# Reading an antibody interface on an acyl carrier protein

The target is an acyl carrier protein from Rothia, possibly a single domain of it. The binding site spans several helices and neighboring loops, mixing acidic and hydrophobic side chains.

Target sequence: MSLDQLKELLASYLPQGSQDLDPFSSIFDAGLDSMGAFLLLDDLAAAGYQIEFTDFVAHPTLQFLREATA

Starting antibody Fv: VH: EVQLVESGGGLVQPGGSLRLSCAASGFTFDDYSMNWVRQAPGKGLEWVSYIIRGASKTYYADSVKGRFTISRDNAKNSLYLQMNSLRAEDTAVYYCARGGNVIVDSVATDPFDYWGQGTLVTVSS VL: DIVMTQSPLSLPVTPGEPASISCRSSQSLLTPIGTNFLDWYLQKPGQSPQLLIYLASVRASGVPDRFSGSGSGTDFTLKISRVEAEDVGVYYCMQLGRPPTFGQGTRLEIK

Modelled complex:
């Protein structure tokens, strides 16, 4: 998925939206909580991308999600 | 001072509907996720529903999916639970609970750090 | 769903004595950075629940230091170093996952 596709997906998870989200910064610091992370990974699984929660917690960034959904 | 006050509980027949409200004060409401947790009389705690902070992403226990709808109005500092097609097993005290926004070592967690007093829902014919 | 199992279900304690409550999860709650998504709550008689411990071992604001949490992975313990009369109630562990699930509760009573 592109950065734009990932930002569109993330927009409903973040209180300030996703437009200004830096690809290398922690999405938790942008306002994603632990339940939000589980729901995000479920949405990605429904789109065909299996990402382990433990891998996302270790690398909670758009850059990681782009690589994992390539 | 953080306060959560539930209202809207009462007696309803099976198949009926109720709308619960939770009025929040003493904090910036739209910075926090919110939950509904219920407790049947003499029983333990059961998580019911979650709504993400500042956004409309929601999640439900399997026992209530398709019947209950969580929503929030951040302008009114209010959380809601629309309960449709009520069943006897939905009889419980319903609590609203704030998901704490805690980050430790770049890991976010949202413990239920403040709870309301609860509102009783009785589903009986 | 992750099943949370508490032991004992009933815990009579003499005031001033220690108390220990066990919680076991059906799956590991440990993250790669060494944290565990496990909370403890107390429900005093006639009250709503209150947060005691989060991340297995971190005391919530205003919780006395006689309460401590420990454990990792699947086995967790809440300890009260000296039980006071105000500690009476039902203690619940909860895992914060999908969905969140509670243990069945441990009733602490003064004997």
């Amino acid at each position: 998925m592109s950065l734009d596709q990932l930002k569109e997906l993330l927009a409903s998870y973040l209180p300030q939206g996703s437009q200004d989200l830096d690809p290398f910064s922690s999405i938790f610091d942008a306002g994603l909580d632990s339940m939000g992370a589980f729901l995000l990974l479920d949405d990605l699984a429904a789109a065909g991308y299996q990402i382990e929660f433990t891998d996302f917690v270790a690398h909670p960034t758009l850059q990681f999600l782009r690589e994992a959904t390539a | 001072e953080v306060q959560l006050v539930e209202s809207g509980g009462g007696l309803v027949q099976p198949g009926g509907s109720l709308r619960l409200s939770c009025a929040a004060s003493g904090f910036t409401f739209d910075d926090y996720s919110m939950n509904w947790v219920r407790q049947a009389p003499g029983k333990g705690l059961e998580w019911v529903s979650y709504i993400i902070r500042g956004a409309s992403k929601t999640y439900y226990a399997d026992s209530v999916k398709g019947r209950f709808t969580i929503s929030r109005d951040n302008a009114k500092n209010s959380l809601y639970l629309q309960m449709n097609s009520l069943r006897a097993e939905d009889t419980a005290v319903y609590y609203c609970a704030r998901g704490g926004n805690v980050i430790v070592d770049s890991v976010a967690t949202d413990p239920f750090d403040y709870w309301g007093q609860g509102t009783l829902v009785t589903v009986s014919s | 769903d992750i099943v949370m199992t508490q032991s004992p279900l009933s815990l009579p304690v003499t005031p001033g004595e220690p108390a220990s409550i066990s919680c076991r999860s059906s799956q590991s709650l440990l993250t790669p950075i060494g944290t565990n998504f496990l909370d403890w709550y107390l429900q005093k008689p006639g009250q709503s629940p209150q947060l005691l411990i989060y991340l297995a071992s971190v005391r919530a604001s205003g919780v006395p230091d006689r309460f401590s949490g420990s454990g990792s992975g699947t086995d967790f313990t809440l300890k009260i170093s000296r039980v006071e009369a105000e500690d009476v109630g039902v203690y619940y562990c909860m895992q914060l996952g999908r969905p969140p699930t509670f243990g069945q509760g441990t009733r602490l009573e003064i004997k």

All structures here are computed rather than measured, and each substitution's effect is inferred from how a predictive model scores the interface. Binder residues are marked HC (heavy chain) or LC (light chain) and numbered sequentially along each chain; unmarked residues belong to the target. Each step modifies the template, the best design so far.

## Step 1

Problem: HC Val107 rests on Val57, and LC Pro32 on Thr54. Do phenylalanine in place of the valine and leucine in place of the proline help?

Solution: The ranking is about level, so the template stays. The phenylalanine also reaches Phe28, while the leucine keeps the Thr54 contact.

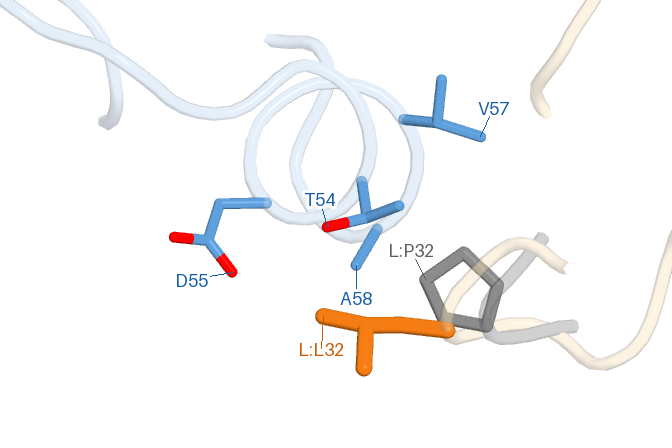
Leucine (orange) in place of LC Pro32 (gray), with target Thr54, Val57 and Ala58 (blue). Throughout, dashed lines are the polar contacts of just the one model drawn; the discussion ignores those that don't recur across predictions.

## Step 2

Problem: HC Tyr50 hydrogen-bonds to Asp33 and packs against Met35 and Leu39. LC Gly97 grazes Met35 and Phe38, while LC Arg98 contacts Phe38 and forms a salt bridge with Asp42. What if they become phenylalanine, tyrosine and lysine, respectively?

Solution: The variant ranks worse and is dropped. The model cannot place it confidently, and no single substitution can be blamed.

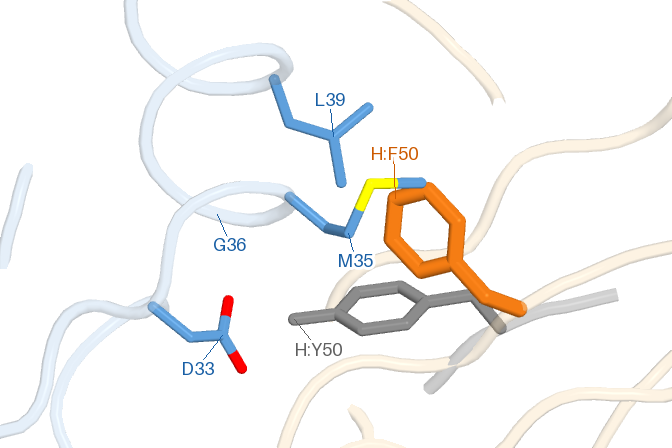
Phenylalanine in place of HC Tyr50, near Asp33, Met35 and Leu39.

## Step 3

Problem: HC Ala55 only brushes Ser12. What does serine do in its place?

Solution: The score hardly moves, and the template stands. The serine finds no lasting partner, suggesting a peripheral position.

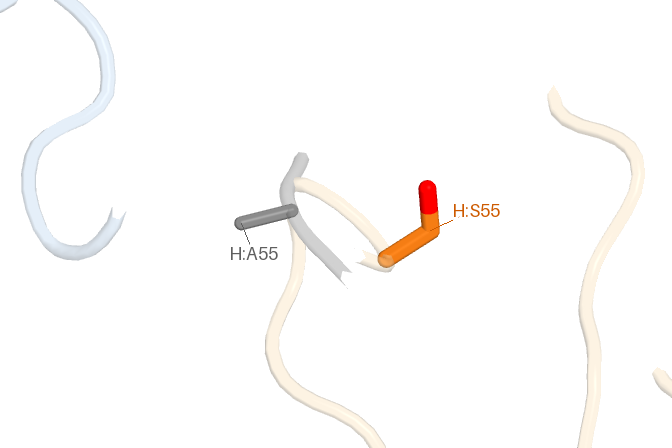
Serine in place of HC Ala55, with the old binder overlaid on the new pose and no target residue nearby.

## Step 4

Problem: HC Ile103 skims Phe28 and Asp29, and LC Thr31 has no stable contact. How do arginine in place of the isoleucine and valine in place of the threonine fare?

Solution: The pair is superior by the score and becomes the template. The arginine hydrogen-bonds to the Phe28 backbone and lies against acidic Asp29. The valine meets Phe53, and LC Pro32 picks up Val57. Either match, polar or hydrophobic, could explain the gain.

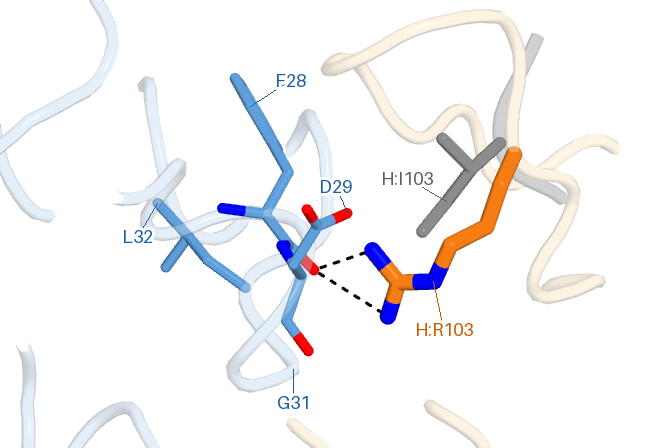
Arginine in place of HC Ile103, beside Phe28 and Asp29.

## Step 5

Problem: HC Ile52 touches Tyr13, HC Ala108 touches Phe28, and LC Arg98 engages Phe38 and Asp42. What follows from leucine, serine and lysine in their respective places?

Solution: A predicted loss leaves the template unchanged. All three keep those partners. Elsewhere, two polar contacts form and LC Pro32 loses Val57, which offers no clear explanation.

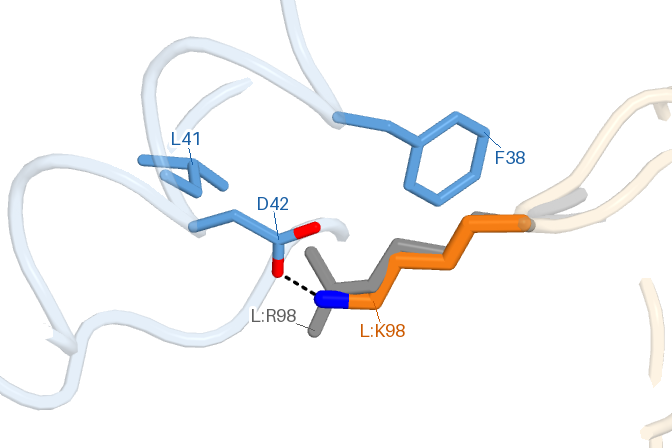
Lysine in place of LC Arg98, beside Phe38 and Asp42.

## Step 6

Problem: HC Arg103 contacts Asp29 and the Phe28 backbone. How does histidine in its place compare?

Solution: The two rank about equally, and arginine stays. Histidine packs against Phe28 instead, so a full positive charge seems optional here.

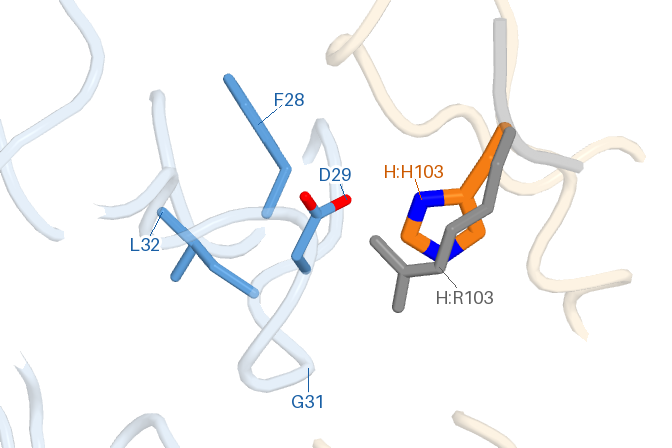
Histidine in place of HC Arg103, near Phe28 and Asp29.

## Step 7

Problem: HC Val107 now sits only loosely against Phe28 and Val57. What does phenylalanine in its place do alone?

Solution: It is effectively a tie, so valine remains. The ring packs against both residues and LC Phe37 gains Phe38, but HC Ser33 loses its hydrogen bond to Asp33. These effects may cancel.

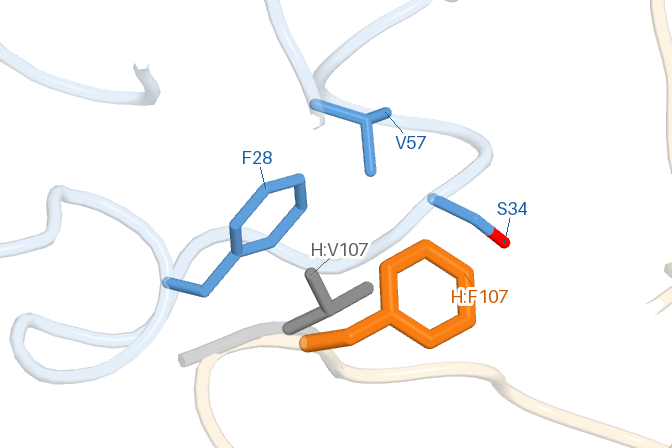
Phenylalanine in place of HC Val107, near Phe28 and Val57.

## Step 8

Problem: HC Ile52 and HC Lys57 both lean on Tyr13, and the lysine pairs with Asp43. What about leucine in place of the first and isoleucine in place of the second?

Solution: The design ranks far worse, lacks a reliable pose and is discarded. Isoleucine cannot form the salt bridge, a plausible cost, though the leucine may contribute too.

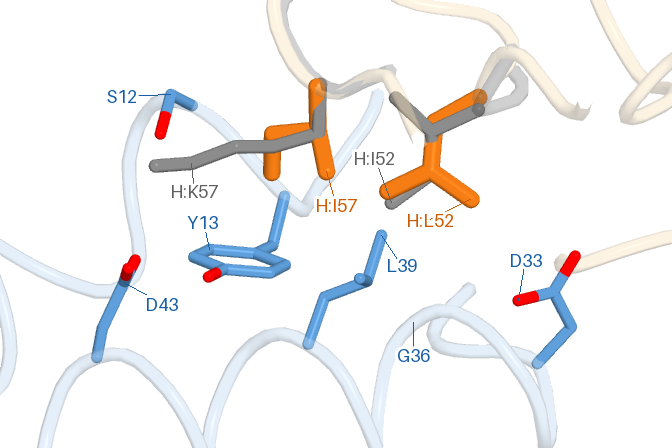
Leucine in place of HC Ile52 and isoleucine in place of HC Lys57, overlaid on the earlier pose near Tyr13 and Asp43.

## Step 9

Problem: HC Arg53 lies against Pro15 and Gly31. What changes with glutamine in its place?

Solution: Glutamine is inferior by the score and is not kept. It hydrogen-bonds to the Gly31 backbone, and HC Ser56 bonds to the Ser12 backbone. However, the Pro15 contact disappears and LC Pro32 loses Val57, so lost packing may outweigh the new bonds.

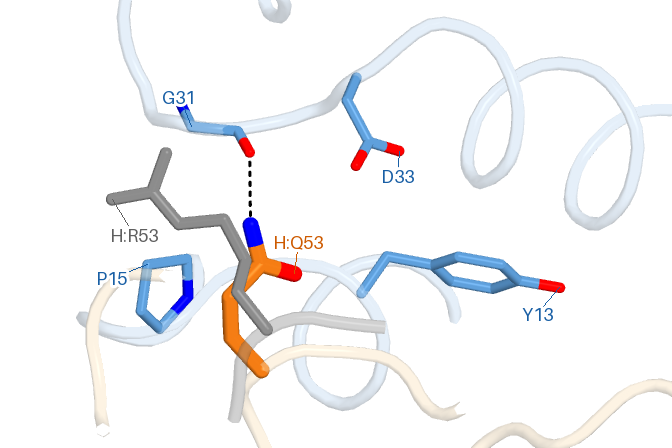
Glutamine in place of HC Arg53, near Pro15 and Gly31.

## Step 10

Problem: LC Pro32 now touches Thr54, Val57 and Ala58. How does leucine in its place fare alone?

Solution: This is a predicted gain, and it carries forward. Leucine settles on Val57 and Ala58, and LC Phe37 gains Phe38, though HC Ser106 loses a bond to Ser26. Leucine probably suits this hydrophobic patch. In step 1 it sat on Thr54, with a different template and an accompanying substitution, so context appears to matter.

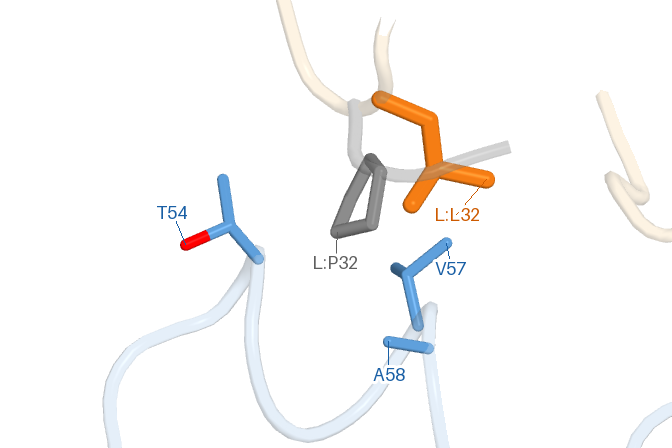
Leucine in place of LC Pro32, beside Thr54, Val57 and Ala58.

## Step 11

Problem: HC Tyr50 still bonds to Asp33 and packs against Met35 and Leu39. What is the effect of phenylalanine in its place, with nothing else changed?

Solution: The predicted loss is large, no dependable pose emerges, and tyrosine stays. Only a hydroxyl is removed, which points to its bond with Asp33 as an anchor. This may also account for step 2.

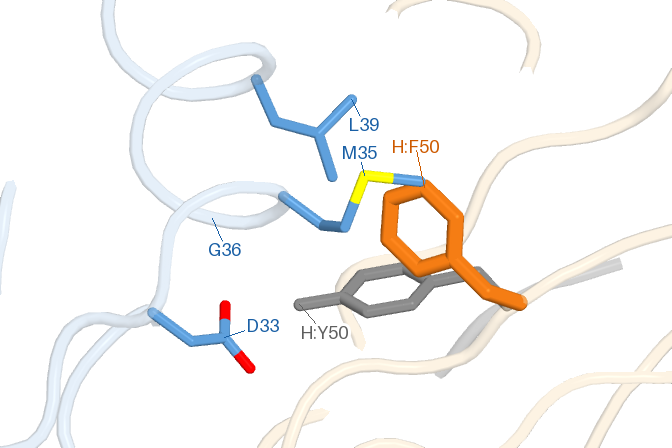
Phenylalanine in place of HC Tyr50, with Asp33, Met35, Gly36 and Leu39.

## Step 12

Problem: HC Ile52 packs against Tyr13. What happens with alanine in its place?

Solution: The ranking is essentially unchanged, as is the template. Alanine loses Tyr13, while HC Tyr50 packs closer to Asp33. The isoleucine's contact looks dispensable.

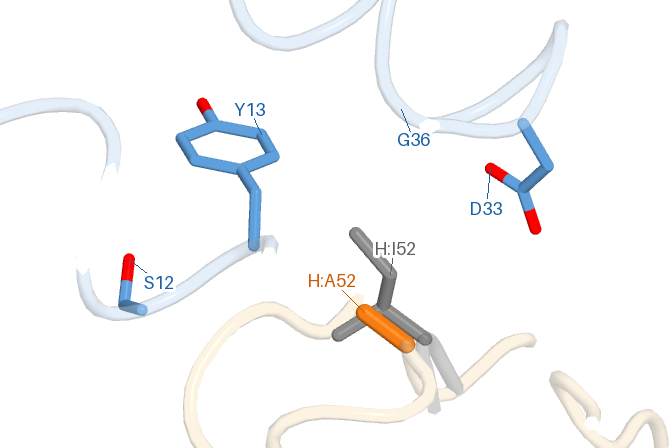
Alanine in place of HC Ile52, near Tyr13 and Asp33.

## Step 13

Problem: HC Arg53 touches Pro15 and bonds to the Gly31 backbone, while LC Val31 rests on Phe53. How do tyrosine in place of the arginine and serine in place of the valine perform?

Solution: They are far inferior by the score and are set aside, with the pose left uncertain. A rigid ring may fit the target's loop poorly, or serine may forfeit hydrophobic packing; the two cannot be separated.

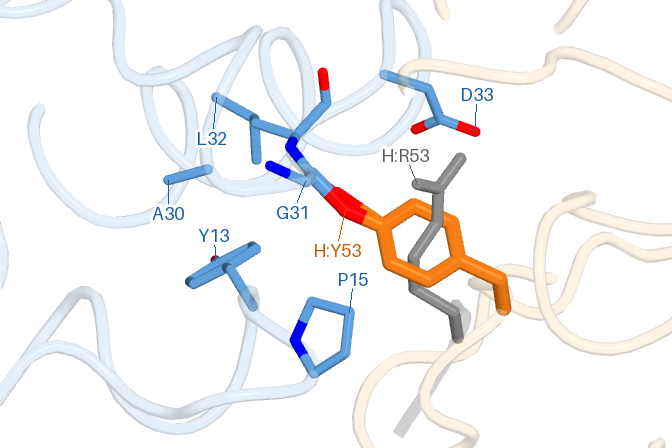
Tyrosine in place of HC Arg53, near Pro15, Gly31 and Asp33.

## Step 14

Problem: HC Ile52 remains against Tyr13. What does leucine in its place do by itself?

Solution: It ranks worse, so isoleucine is retained. Leucine still touches Tyr13, but HC Arg103 loses a salt bridge with Asp29. Since alanine is tolerated, leucine's branching may shift the fit unfavorably, perhaps in steps 5 and 8 as well.

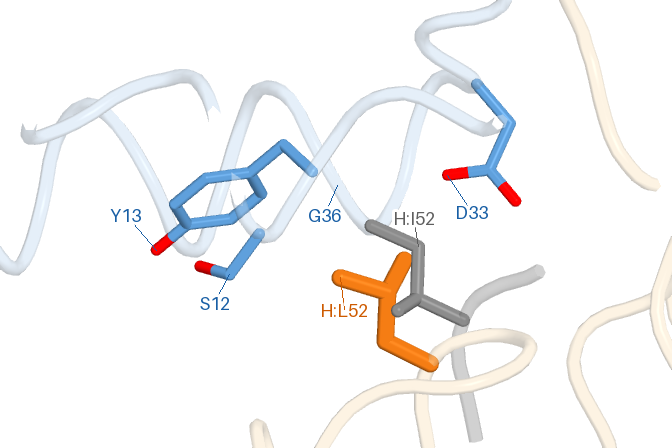
Leucine in place of HC Ile52, near Ser12 and Tyr13.

## Step 15

Problem: HC Arg53 contacts Pro15 and Gly31, HC Asn101 has no regular partner, and LC Gly97 grazes Met35 and Phe38. What if glutamine, arginine and methionine take their respective places?

Solution: The trio ranks better and becomes the template. Glutamine keeps the Gly31 backbone bond, arginine just reaches Gly31, and methionine packs against Phe38, which LC Phe37 releases. HC Ser56 also bonds to the Ser12 backbone. Glutamine alone was a loss on an earlier template, so its companions may supply the gain, though neither is tested separately.

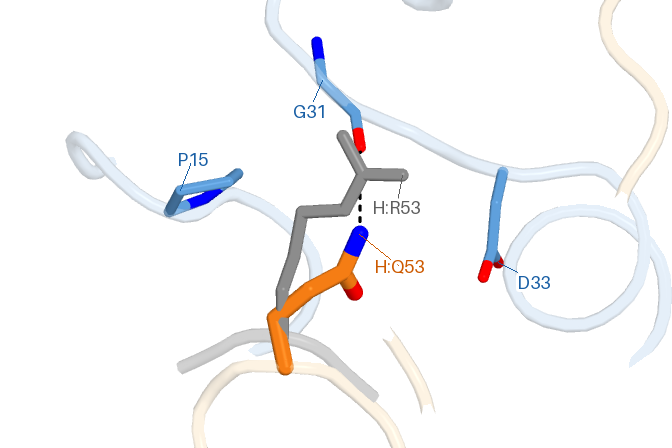
Glutamine in place of HC Arg53, with Pro15, Gly31 and Asp33.

## Step 16

Problem: HC Asp110 hydrogen-bonds to Ser34 and the Met35 backbone, close to the like charge of Asp33. LC Arg98 packs against Met35 and Phe38 and pairs with Asp42. How do asparagine in place of the aspartate and leucine in place of the arginine compare?

Solution: The result is a predicted loss, and the template holds. Asparagine keeps the hydrogen bonds and adds one to Asp33. Leucine reaches Leu39 but gives up the salt bridge, and HC Tyr59 loses Met35. The missing bridge may be costly, or aspartate may suit the backbone amides better despite its acidic neighbor.

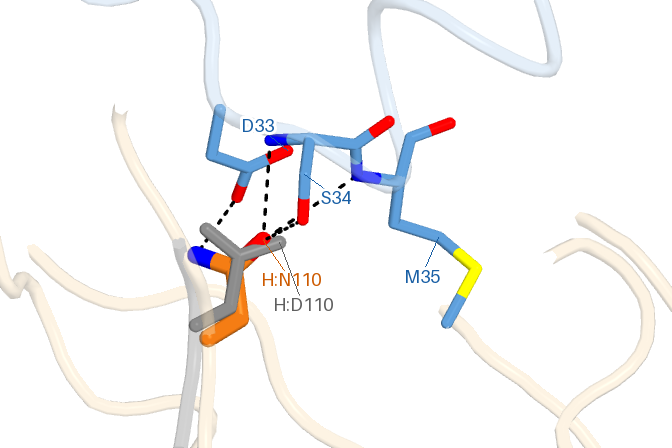
Asparagine in place of HC Asp110, beside Asp33, Ser34 and Met35.

## Step 17

Problem: HC Pro111 makes no consistent contact with the target. Does threonine in its place matter?

Solution: It is superior by the score and is kept. Threonine also stays clear of the target, but HC Tyr50 gains a bond to the Gly36 backbone, and HC Arg101 bonds to the Phe28 backbone and packs against Gly31. HC Asp110 and HC Ser56 shed some contacts. Removing proline's constraint probably lets the loop resettle.

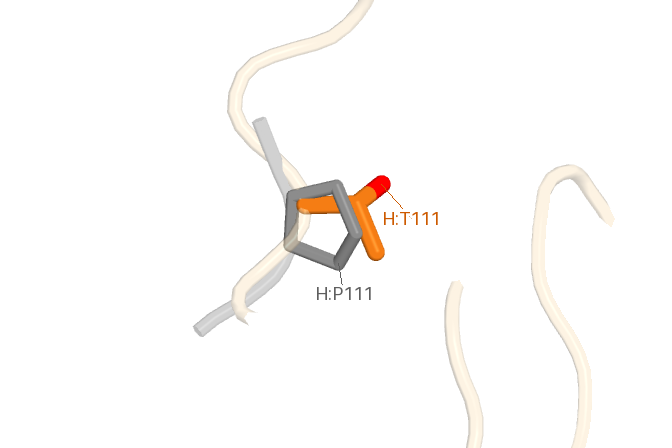
Threonine in place of HC Pro111, with no target residue nearby.

## What this target wants

The best design combines steps 4, 10, 15 and 17. It ranks far better than the start and has a confidently predicted interface, though real binding is untested.

Final sequence: VH: EVQLVESGGGLVQPGGSLRLSCAASGFTFDDYSMNWVRQAPGKGLEWVSYIIQGASKTYYADSVKGRFTISRDNAKNSLYLQMNSLRAEDTAVYYCARGGRVRVDSVATDTFDYWGQGTLVTVSS VL: DIVMTQSPLSLPVTPGEPASISCRSSQSLLVLIGTNFLDWYLQKPGQSPQLLIYLASVRASGVPDRFSGSGSGTDFTLKISRVEAEDVGVYYCMQLMRPPTFGQGTRLEIK

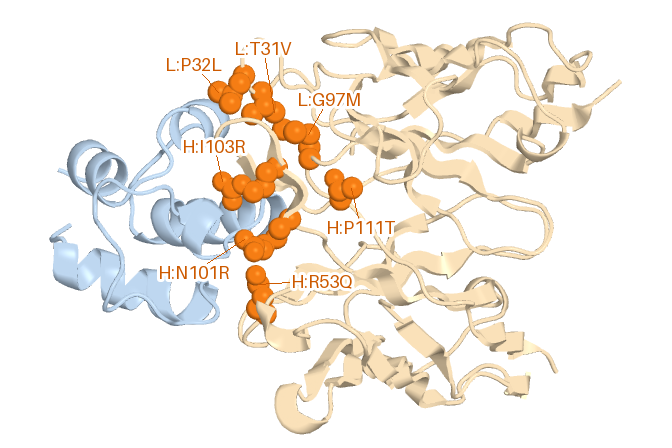
The final complex, with the target pale blue, the binder pale orange and substituted side chains as orange spheres.

The predictions most clearly favor tyrosine at HC 50, its hydroxyl on Asp33 and its ring against Met35 and Leu39. HC Ser33 and HC Tyr59 share those partners, while HC Asp110 bonds to Ser34.

Around this center, they favor positive side chains facing acids: HC Lys57 at Asp43 and LC Arg98 at Asp42, although neither is tested alone. HC 103, beside Asp29, accepts arginine or histidine. HC Gln53 and HC Arg101 offer hydrogen bonds to exposed target backbone.

Hydrophobic side chains suit the remaining patches: LC Leu32 on Val57 and Ala58 and, with evidence only from combinations, LC Val31 on Phe53 and LC Met97 on Phe38. Away from the contacts, threonine is preferred to proline at HC 111.

The predictions argue against phenylalanine at HC 50, leucine at HC 52, glutamine at HC 53 on its own and, more tentatively, trading either HC Lys57 or LC Arg98 for a hydrophobic residue. Extra bulk at HC 107 brings no predicted benefit.